Q: The target is a DUF3892 domain-containing protein from Chloroflexota.

Target sequence: MAKKFDGVIEAVRYKNGQITIVRAFERRGATFSDRVLLDRKEFLERLKKGQRYVIGKRTELLASTFEVQEKSVQVLEQNGGEIISTRPDADHDELEQAPVF

Starting nanobody, numbered sequentially: QVQLQESGGGLVQAGGSLRLSCAASGRTSRIRAMGWFRQAPGKEREFVATVTLNSGRTVYADFVKGRFTLSRDNAKNMVYLQMNSLKPEDTAVYYCGASRLYPLQDGPGYVHYWGQGTQVTVSS

This is the structural model for those sequences.
């Protein structure tokens, strides 16, 4: 069964191995936003609030329909900062199967 | 170096209730999520309910929503699972899990520390 998600990441930008920007659609009540760009700080704020972000693409604009991966984006807090990853081993920033832009 | 201690399992008739407790000790400062998974004989360990400790946001598997309630006491590093309206299919070993990752809502591979498990048996 698919879990409810709060956001869909369609693309990701890295600089020096760190996620700097994600391009996303975010839940707005019963619908989703148009594309928004979230910088690293904004994205971490959503994740730290416990919002569920998954990797995917929008398949129908008017119906808010998405094709998504089952794994969610997760944060690992460690000395010196945060790692943002979809991988269980979470050793560096990586959103599996997200196109880079 | 985190130890998790479960308690509260046992035998109960269908329709009954149990309350599971999990205490975390050791190097708990990096734990960001805690919760419960279960494993029935011959099945894979599956997500039941978890909480992200800094936000308090809880997530429940679809099969337990409405019957189970997860709560926490951050001062004591405790999480609790109140299980009501138990069914025979809830019979399993229930494991406390904790992770430095959050939110913890995917499979057991995202859990960093496990308890020993506590048996819950629901008779028909």
């Amino acid at each position: 069964m698919a879990k409810k998600f709060d956001g869909v990441i369609e693309a990701v930008r890295y600089k020096n191995g760190q996620i700097t920007i994600v391009r996303a659609f975010e839940r707005r009540g019963a619908t989703f936003s148009d594309r928004v760009l979230l910088d690293r700080k904004e994205f971490l704020e959503r994740l730290k609030k416990g919002q569920r972000y998954v990797i995917g693409k929008r398949t129908e604009l008017l119906a808010s329909t998405f094709e998504v991966q089952e794994k969610s984006v997760q944060v690992l807090e460690q000395n010196g900062g945060e790692i943002i990853s979809t991988r269980p081993d979470a050793d560096h920033d990586e959103l599996e199967q997200a196109p880079v832009f | 170096q985190v130890q998790l201690q479960e308690s509260g399992g046992g035998l109960v008739q269908a329709g009954g209730s149990l309350r599971l407790s999990c205490a975390a000790s050791g190097r708990t400062s990096r734990i960001r999520a805690m919760g419960w998974f279960r494993q029935a004989p011959g099945k894979e360990r599956e997500f039941v309910a978890t909480v992200t400790l800094n936000s308090g946001r809880t997530v429940y598997a679809d099969f337990v929503k409405g019957r189970f309630t997860l709560s926490r006491d951050n001062a004591k590093n405790m999480v609790y699972l109140q299980m009501n309206s138990l069914k025979p299919e809830d019979t399993a070993v229930y494991y406390c899990g904790a992770s430095r990752l959050y939110p913890l809502q995917d499979g057991p591979g995202y859990v960093h520390y496990w308890g020993q498990g506590t048996q819950v048996t629901v008779s028909s």

A: All structures and outcomes here are computed predictions, with no measured affinities behind them.

Q: What comes of changing the binder's Leu101 to Ile? This CDR3 leucine rests against the target's Leu76.

A: The candidate is a far poorer predicted binder than the starting design, which remains the incumbent. It has no reliable pose on the target. Isoleucine is similarly hydrophobic but branches closer to the backbone, so shape probably matters here.

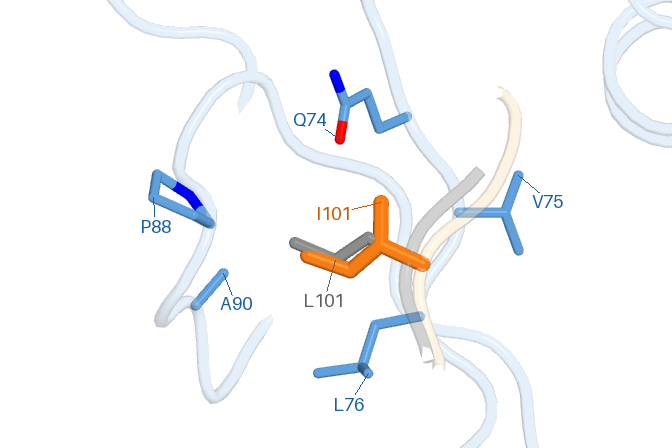
Leu101 to Ile near the target's Gln74, Leu76 and Pro88, with the old side chain gray, the new one orange and target residues blue. These views use one predicted model apiece and draw its polar contacts as dashes; the text follows the consensus of the predictions, so the two can differ.

Q: In CDR1, Arg32 forms a salt bridge with the target's Glu77. What about Arg32 to Phe?

A: This makes a much poorer predicted binder, with no dependable placement. Phenylalanine cannot pair with a carboxylate, and its rigid ring may also fit badly where a flexible chain lay.

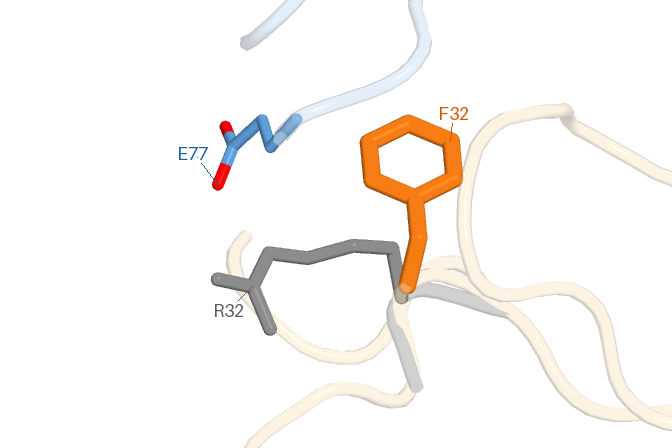
Arg32 to Phe, overlaid on the earlier pose, beside the target's Glu77.

Q: The binder's Tyr102, in CDR3, lies against the target's Lys48, Val75 and Glu77. It also hydrogen bonds to Glu77 and, backbone to backbone, to Val75. How does Tyr102 to Arg fare?

A: The result is a far poorer predicted binder whose position is uncertain. Arginine could in principle pair with Glu77, but it probably cannot replace the ring's packing.

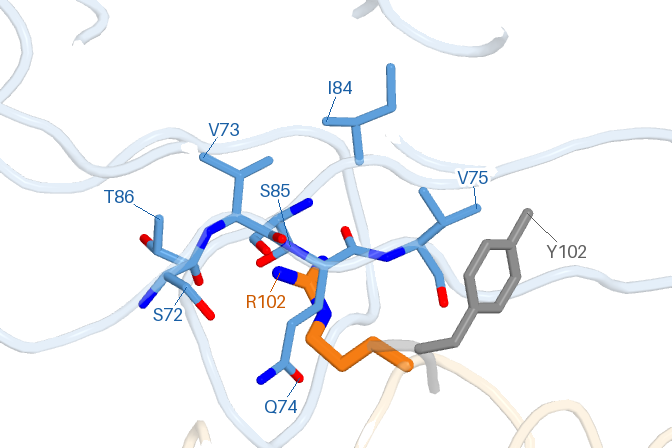
Tyr102 to Arg, overlaid on the earlier pose, near the target's Val73, Gln74 and Val75.

Q: Asp106 in CDR3 makes a salt bridge with the target's Arg52 and hydrogen bonds with Ser72 and Gln74. What does Asp106 to Glu do?

A: It gives a much poorer predicted binder, and no convincing complex emerges. The charge is unchanged, so the extra methylene likely pushes the carboxylate out of register with its partners.

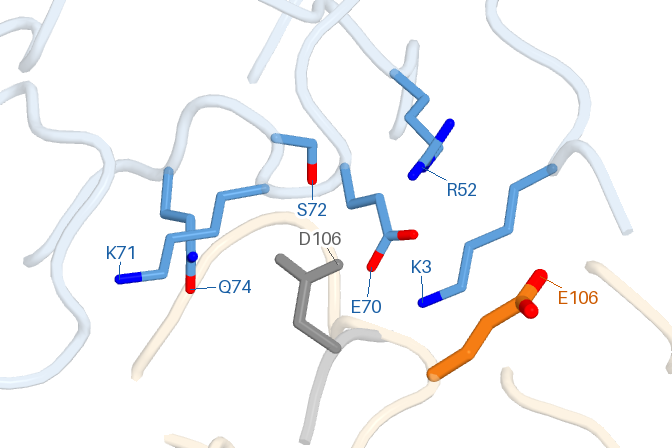
Asp106 to Glu among the target's Arg52, Ser72 and Gln74.

Q: Arg57 in CDR2 pairs with the target's Asp6, and both touches Gly50 and hydrogen bonds to its backbone. What happens with Arg57 to Ser?

A: The candidate is a far poorer predicted binder, lacking a trustworthy pose. Serine is short and neutral, so it presumably cannot span the gap or complement Asp6.

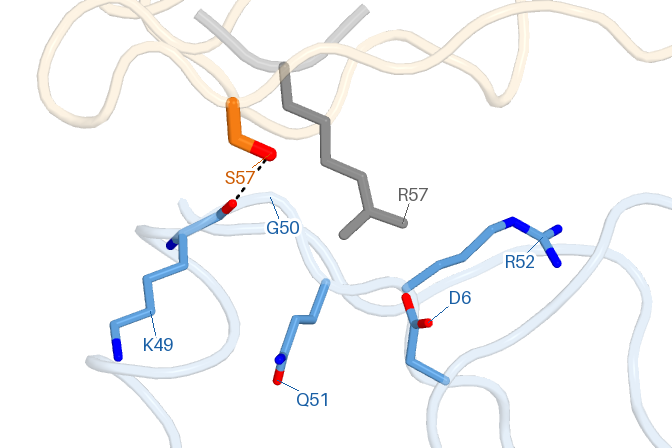
Arg57 to Ser near the target's Asp6 and Gly50.

Q: And the binder's Tyr102 to Lys, replacing the ring that meets the target's Lys48, Val75 and Glu77?

A: That is a much poorer predicted binder, with no well-defined placement. As with arginine, a flexible positive chain seems a bad substitute for a broad aromatic surface, especially beside the target's own Lys48.

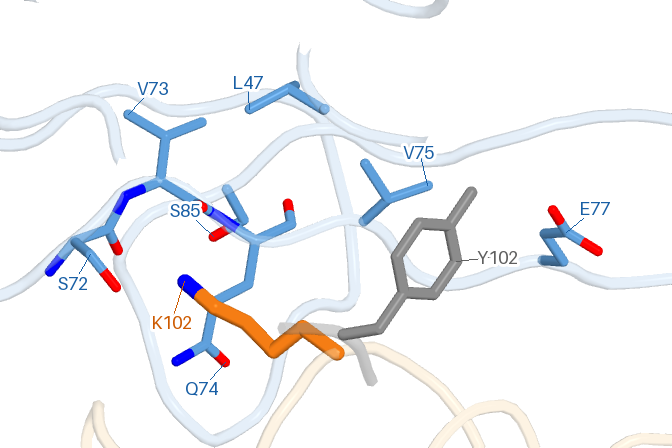
Tyr102 to Lys, overlaid on the earlier pose, near the target's Val73, Val75 and Glu77.

Q: Arg30 in CDR1 has no lasting contact with the target. How does Arg30 to Ser compare?

A: It is about as good a predicted binder as the incumbent, and is not adopted. Serine makes no consistent contact either, which suggests that this position contributes little in the starting design.

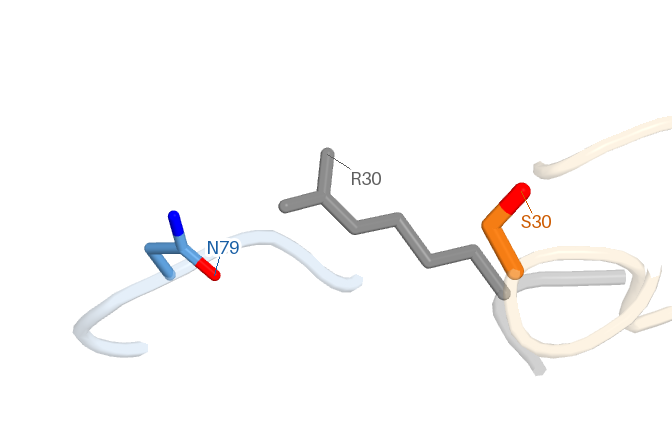
Arg30 to Ser with the target's Asn79.

Q: Gln105 in CDR3 leans on the target's Arg52, and its backbone hydrogen bonds to Lys3. What follows from Gln105 to Tyr?

A: The candidate is a better predicted binder and becomes the incumbent. Tyrosine keeps those interactions, adds packing against Lys3 and hydrogen bonds to the backbone of Gly50. The binder's Pro103 now meets Gly50, while its Asp106 settles against Lys71 and Ser72 but loses the salt bridge to Arg52. The ring plausibly suits the long side chains of lysine and arginine, while the hydroxyl offers a polar anchor.

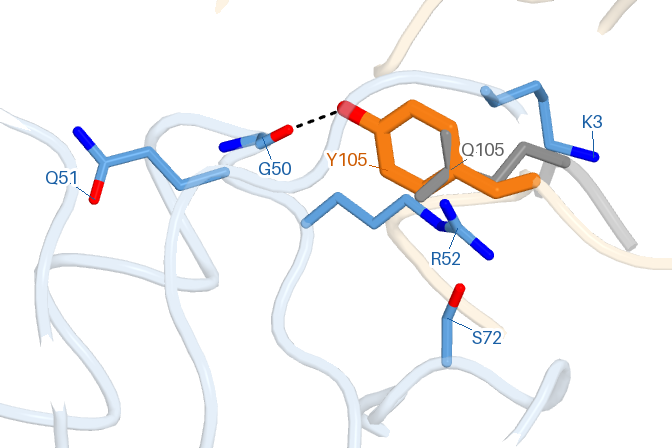
Gln105 to Tyr among the target's Lys3, Gly50 and Arg52.

Q: With Tyr105 in place, what about Arg100 to Lys? This CDR3 arginine sits against the target's Leu76.

A: It makes a comparable predicted binder, so the incumbent stays. Lysine only grazes the target's Val75 and Leu76, suggesting that the arginine's packing is not essential.

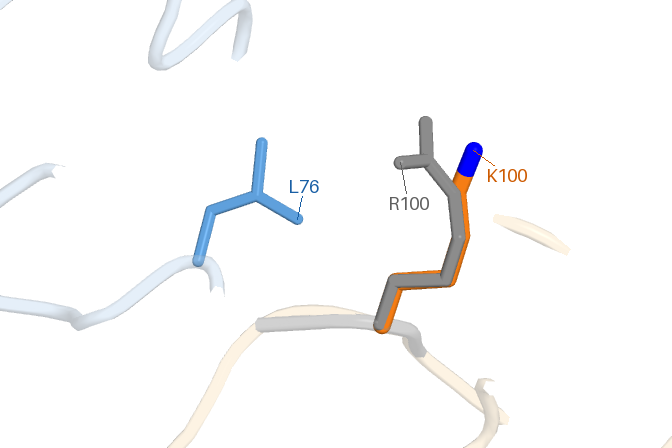
Arg100 to Lys beside the target's Leu76.

Q: Pro103 in CDR3 rests on the target's Gly50. What is the effect of Pro103 to Asn?

A: This is a better predicted binder, and it takes over as the incumbent. Asparagine itself only brushes Gly50, but contacts change elsewhere. In CDR2, Thr52 meets the target's Lys49 and Asn54 hydrogen bonds to the backbone of Lys48, while the binder's Asp106 regains its salt bridge with Arg52. Against that, the binder's Phe47 leaves Lys3, and the backbone hydrogen bonds from its Tyr102 to Val75 and its Tyr105 to Lys3 disappear. Removing proline's constraint may let the loops settle differently, though the contacts alone do not explain the gain.

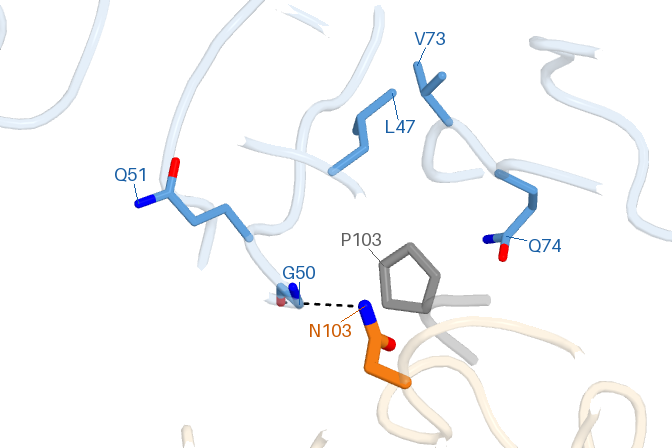
Pro103 to Asn near the target's Gly50, Val73 and Gln74.

Q: In this incumbent, Tyr102 still lies against the target's Lys48, Val75 and Glu77 and hydrogen bonds to Glu77. How does Tyr102 to Arg do here?

A: It yields a far poorer predicted binder. Arginine forms a salt bridge with Glu77, touches Lys48 and hydrogen bonds to its backbone, but it loses Val75 and sets positive charge close to that lysine. Repulsion and lost ring packing probably outweigh the new salt bridge.

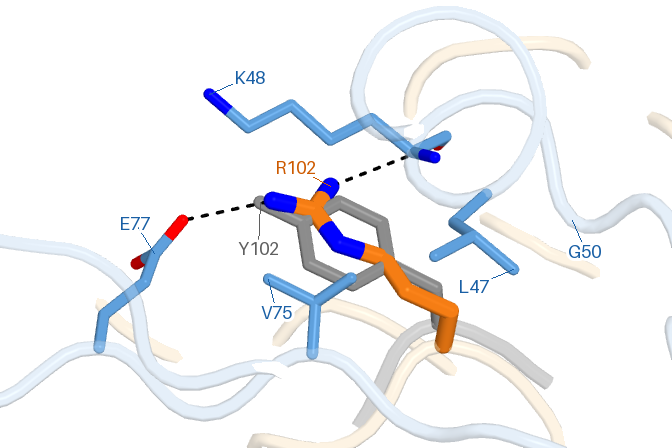
Tyr102 to Arg between the target's Lys48, Val75 and Glu77.

Q: Ser55 in CDR2 touches the target's Lys49 and hydrogen bonds to its backbone. What about Ser55 to Asp?

A: The candidate is a much poorer predicted binder. The pose shifts, leaving aspartate only skimming the target's Lys48. The binder's Thr52 and Asn54 lose their hold on the stretch from Lys48 to Gly50, although its Arg30 and Arg32 gain contacts with Glu77, and its Arg57 with Lys49. An acid near lysines looks attractive, but serine's partner is the backbone, probably a carbonyl, to which a carboxylate cannot donate a hydrogen bond.

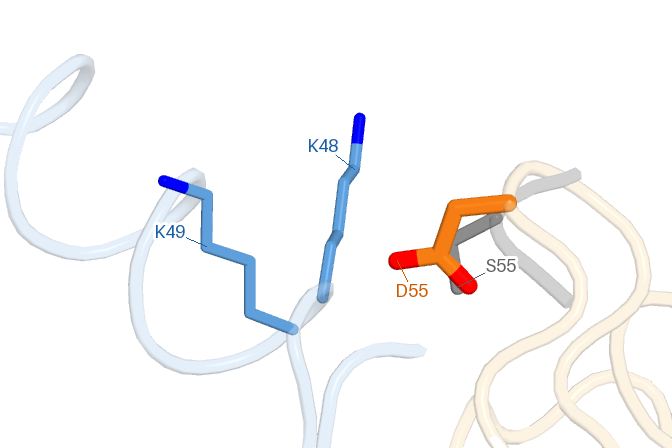
Ser55 to Asp near the target's Lys48 and Lys49, with the old binder overlaid on the new pose.

Q: The binder's Leu101 now nestles against the target's Gln74, Leu76 and Pro88. What does Leu101 to Asn give?

A: It gives a far poorer predicted binder. Asparagine makes only glancing contact with Gln74, Val75 and Leu76, and the binder's Tyr102 lets go of Glu77. New contacts from the binder's Arg30, Asn103 and Tyr105 do not compensate. Taken with isoleucine, this suggests that the patch needs both leucine's hydrophobicity and its shape.

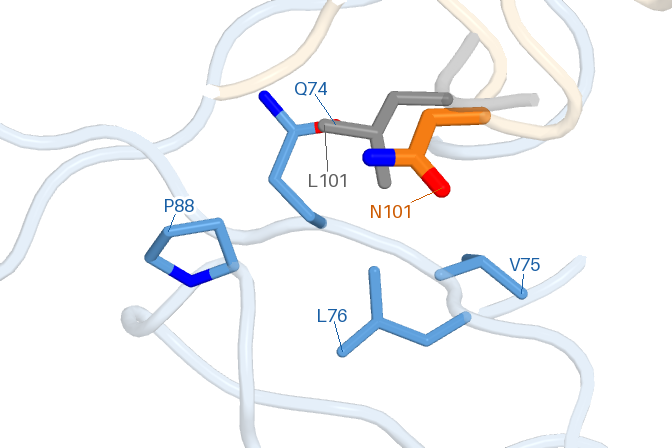
Leu101 to Asn against the target's Gln74, Leu76 and Pro88.

Q: How does Arg32 to Gly fare, at the binder position that forms a salt bridge with the target's Glu77?

A: It is a poorer predicted binder. Glycine has no stable contact, and the binder's Leu101 and Tyr102 lose their packing against Pro88 and Glu77, respectively. The salt bridge may help steady the neighboring CDR3 contacts.

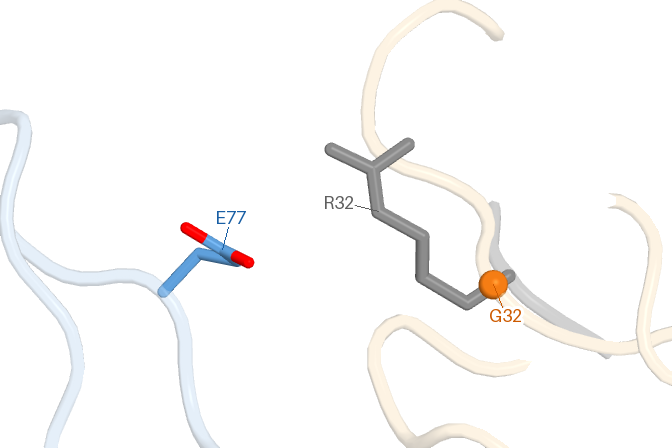
Arg32 to Gly beside the target's Glu77.

Q: Tyr110 in CDR3 lies on the target's Gln74 and Pro88. What comes of Tyr110 to Gly?

A: The candidate is a better predicted binder and replaces the incumbent. Glycine makes no lasting contact itself. However, the binder's Asn103 gains hydrogen bonds to the target's Gln74 and the backbone of Val73, and its Tyr105 gains one to the backbone of Gly50. The binder's Asp106 again loses its salt bridge to Arg52. Removing the ring may give CDR3 the room or flexibility to seat its other residues more closely.

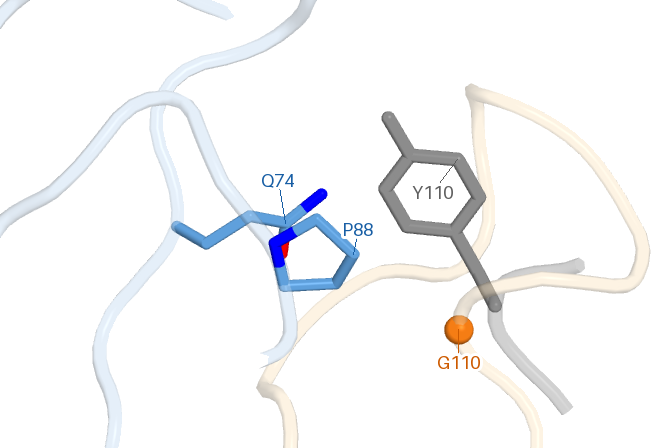
Tyr110 to Gly near the target's Gln74 and Pro88.

Q: In the Gly110 design, the binder's Arg32 still pairs with the target's Glu77. What about Arg32 to Lys?

A: It is an equally good predicted binder, or nearly so, and the incumbent stands. Lysine preserves the salt bridge. Set beside phenylalanine and glycine, this suggests that a long, positively charged side chain is what counts.

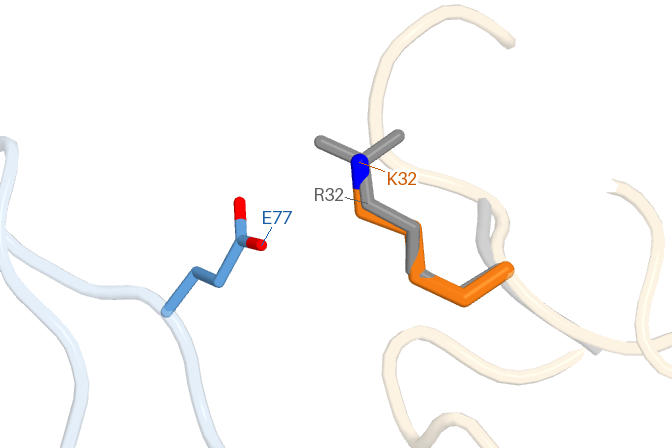
Arg32 to Lys beside the target's Glu77.

Q: Which design is best overall?

A: The incumbent carrying Gln105 to Tyr, Pro103 to Asn and Tyr110 to Gly, all in CDR3. It is a far better predicted binder than the starting design, and its interface is modelled with confidence.

Its sequence: QVQLQESGGGLVQAGGSLRLSCAASGRTSRIRAMGWFRQAPGKEREFVATVTLNSGRTVYADFVKGRFTLSRDNAKNMVYLQMNSLKPEDTAVYYCGASRLYNLYDGPGGVHYWGQGTQVTVSS

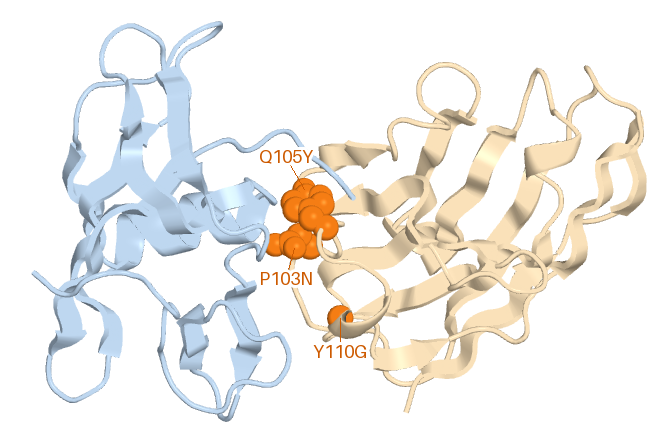
The whole final complex, with the target pale blue, the binder pale orange and side chains that differ from the start shown as orange spheres.

Q: What does this target want from a binder?

A: The predictions favor a CDR3 fitted along the target's strand from Gln74 to Glu77. That means leucine at binder position 101, against Leu76 and Pro88, and tyrosine at 102, across Lys48, Val75 and Glu77. Asparagine at 103 supplies hydrogen bonds to Val73 and Gln74, tyrosine at 105 covers Gly50 and Arg52, and glycine at 110 seems to leave the loop room. A short aspartate at 106 suits the target's Ser72, while its salt bridge to Arg52 appears dispensable.

Around that core, they favor arginine or lysine at binder position 32 for the target's Glu77, arginine at 57 for Asp6 and Gly50, and a small, neutral hydrogen bond donor at 55 for the backbone of Lys49. Position 30 tolerates serine and position 100 lysine in the designs where they are tried.

They disfavor a positive charge at binder position 102, an acid at 55, a polar or beta-branched residue at 101, a longer acid at 106, and losing the long, positive side chain at 32 or 57.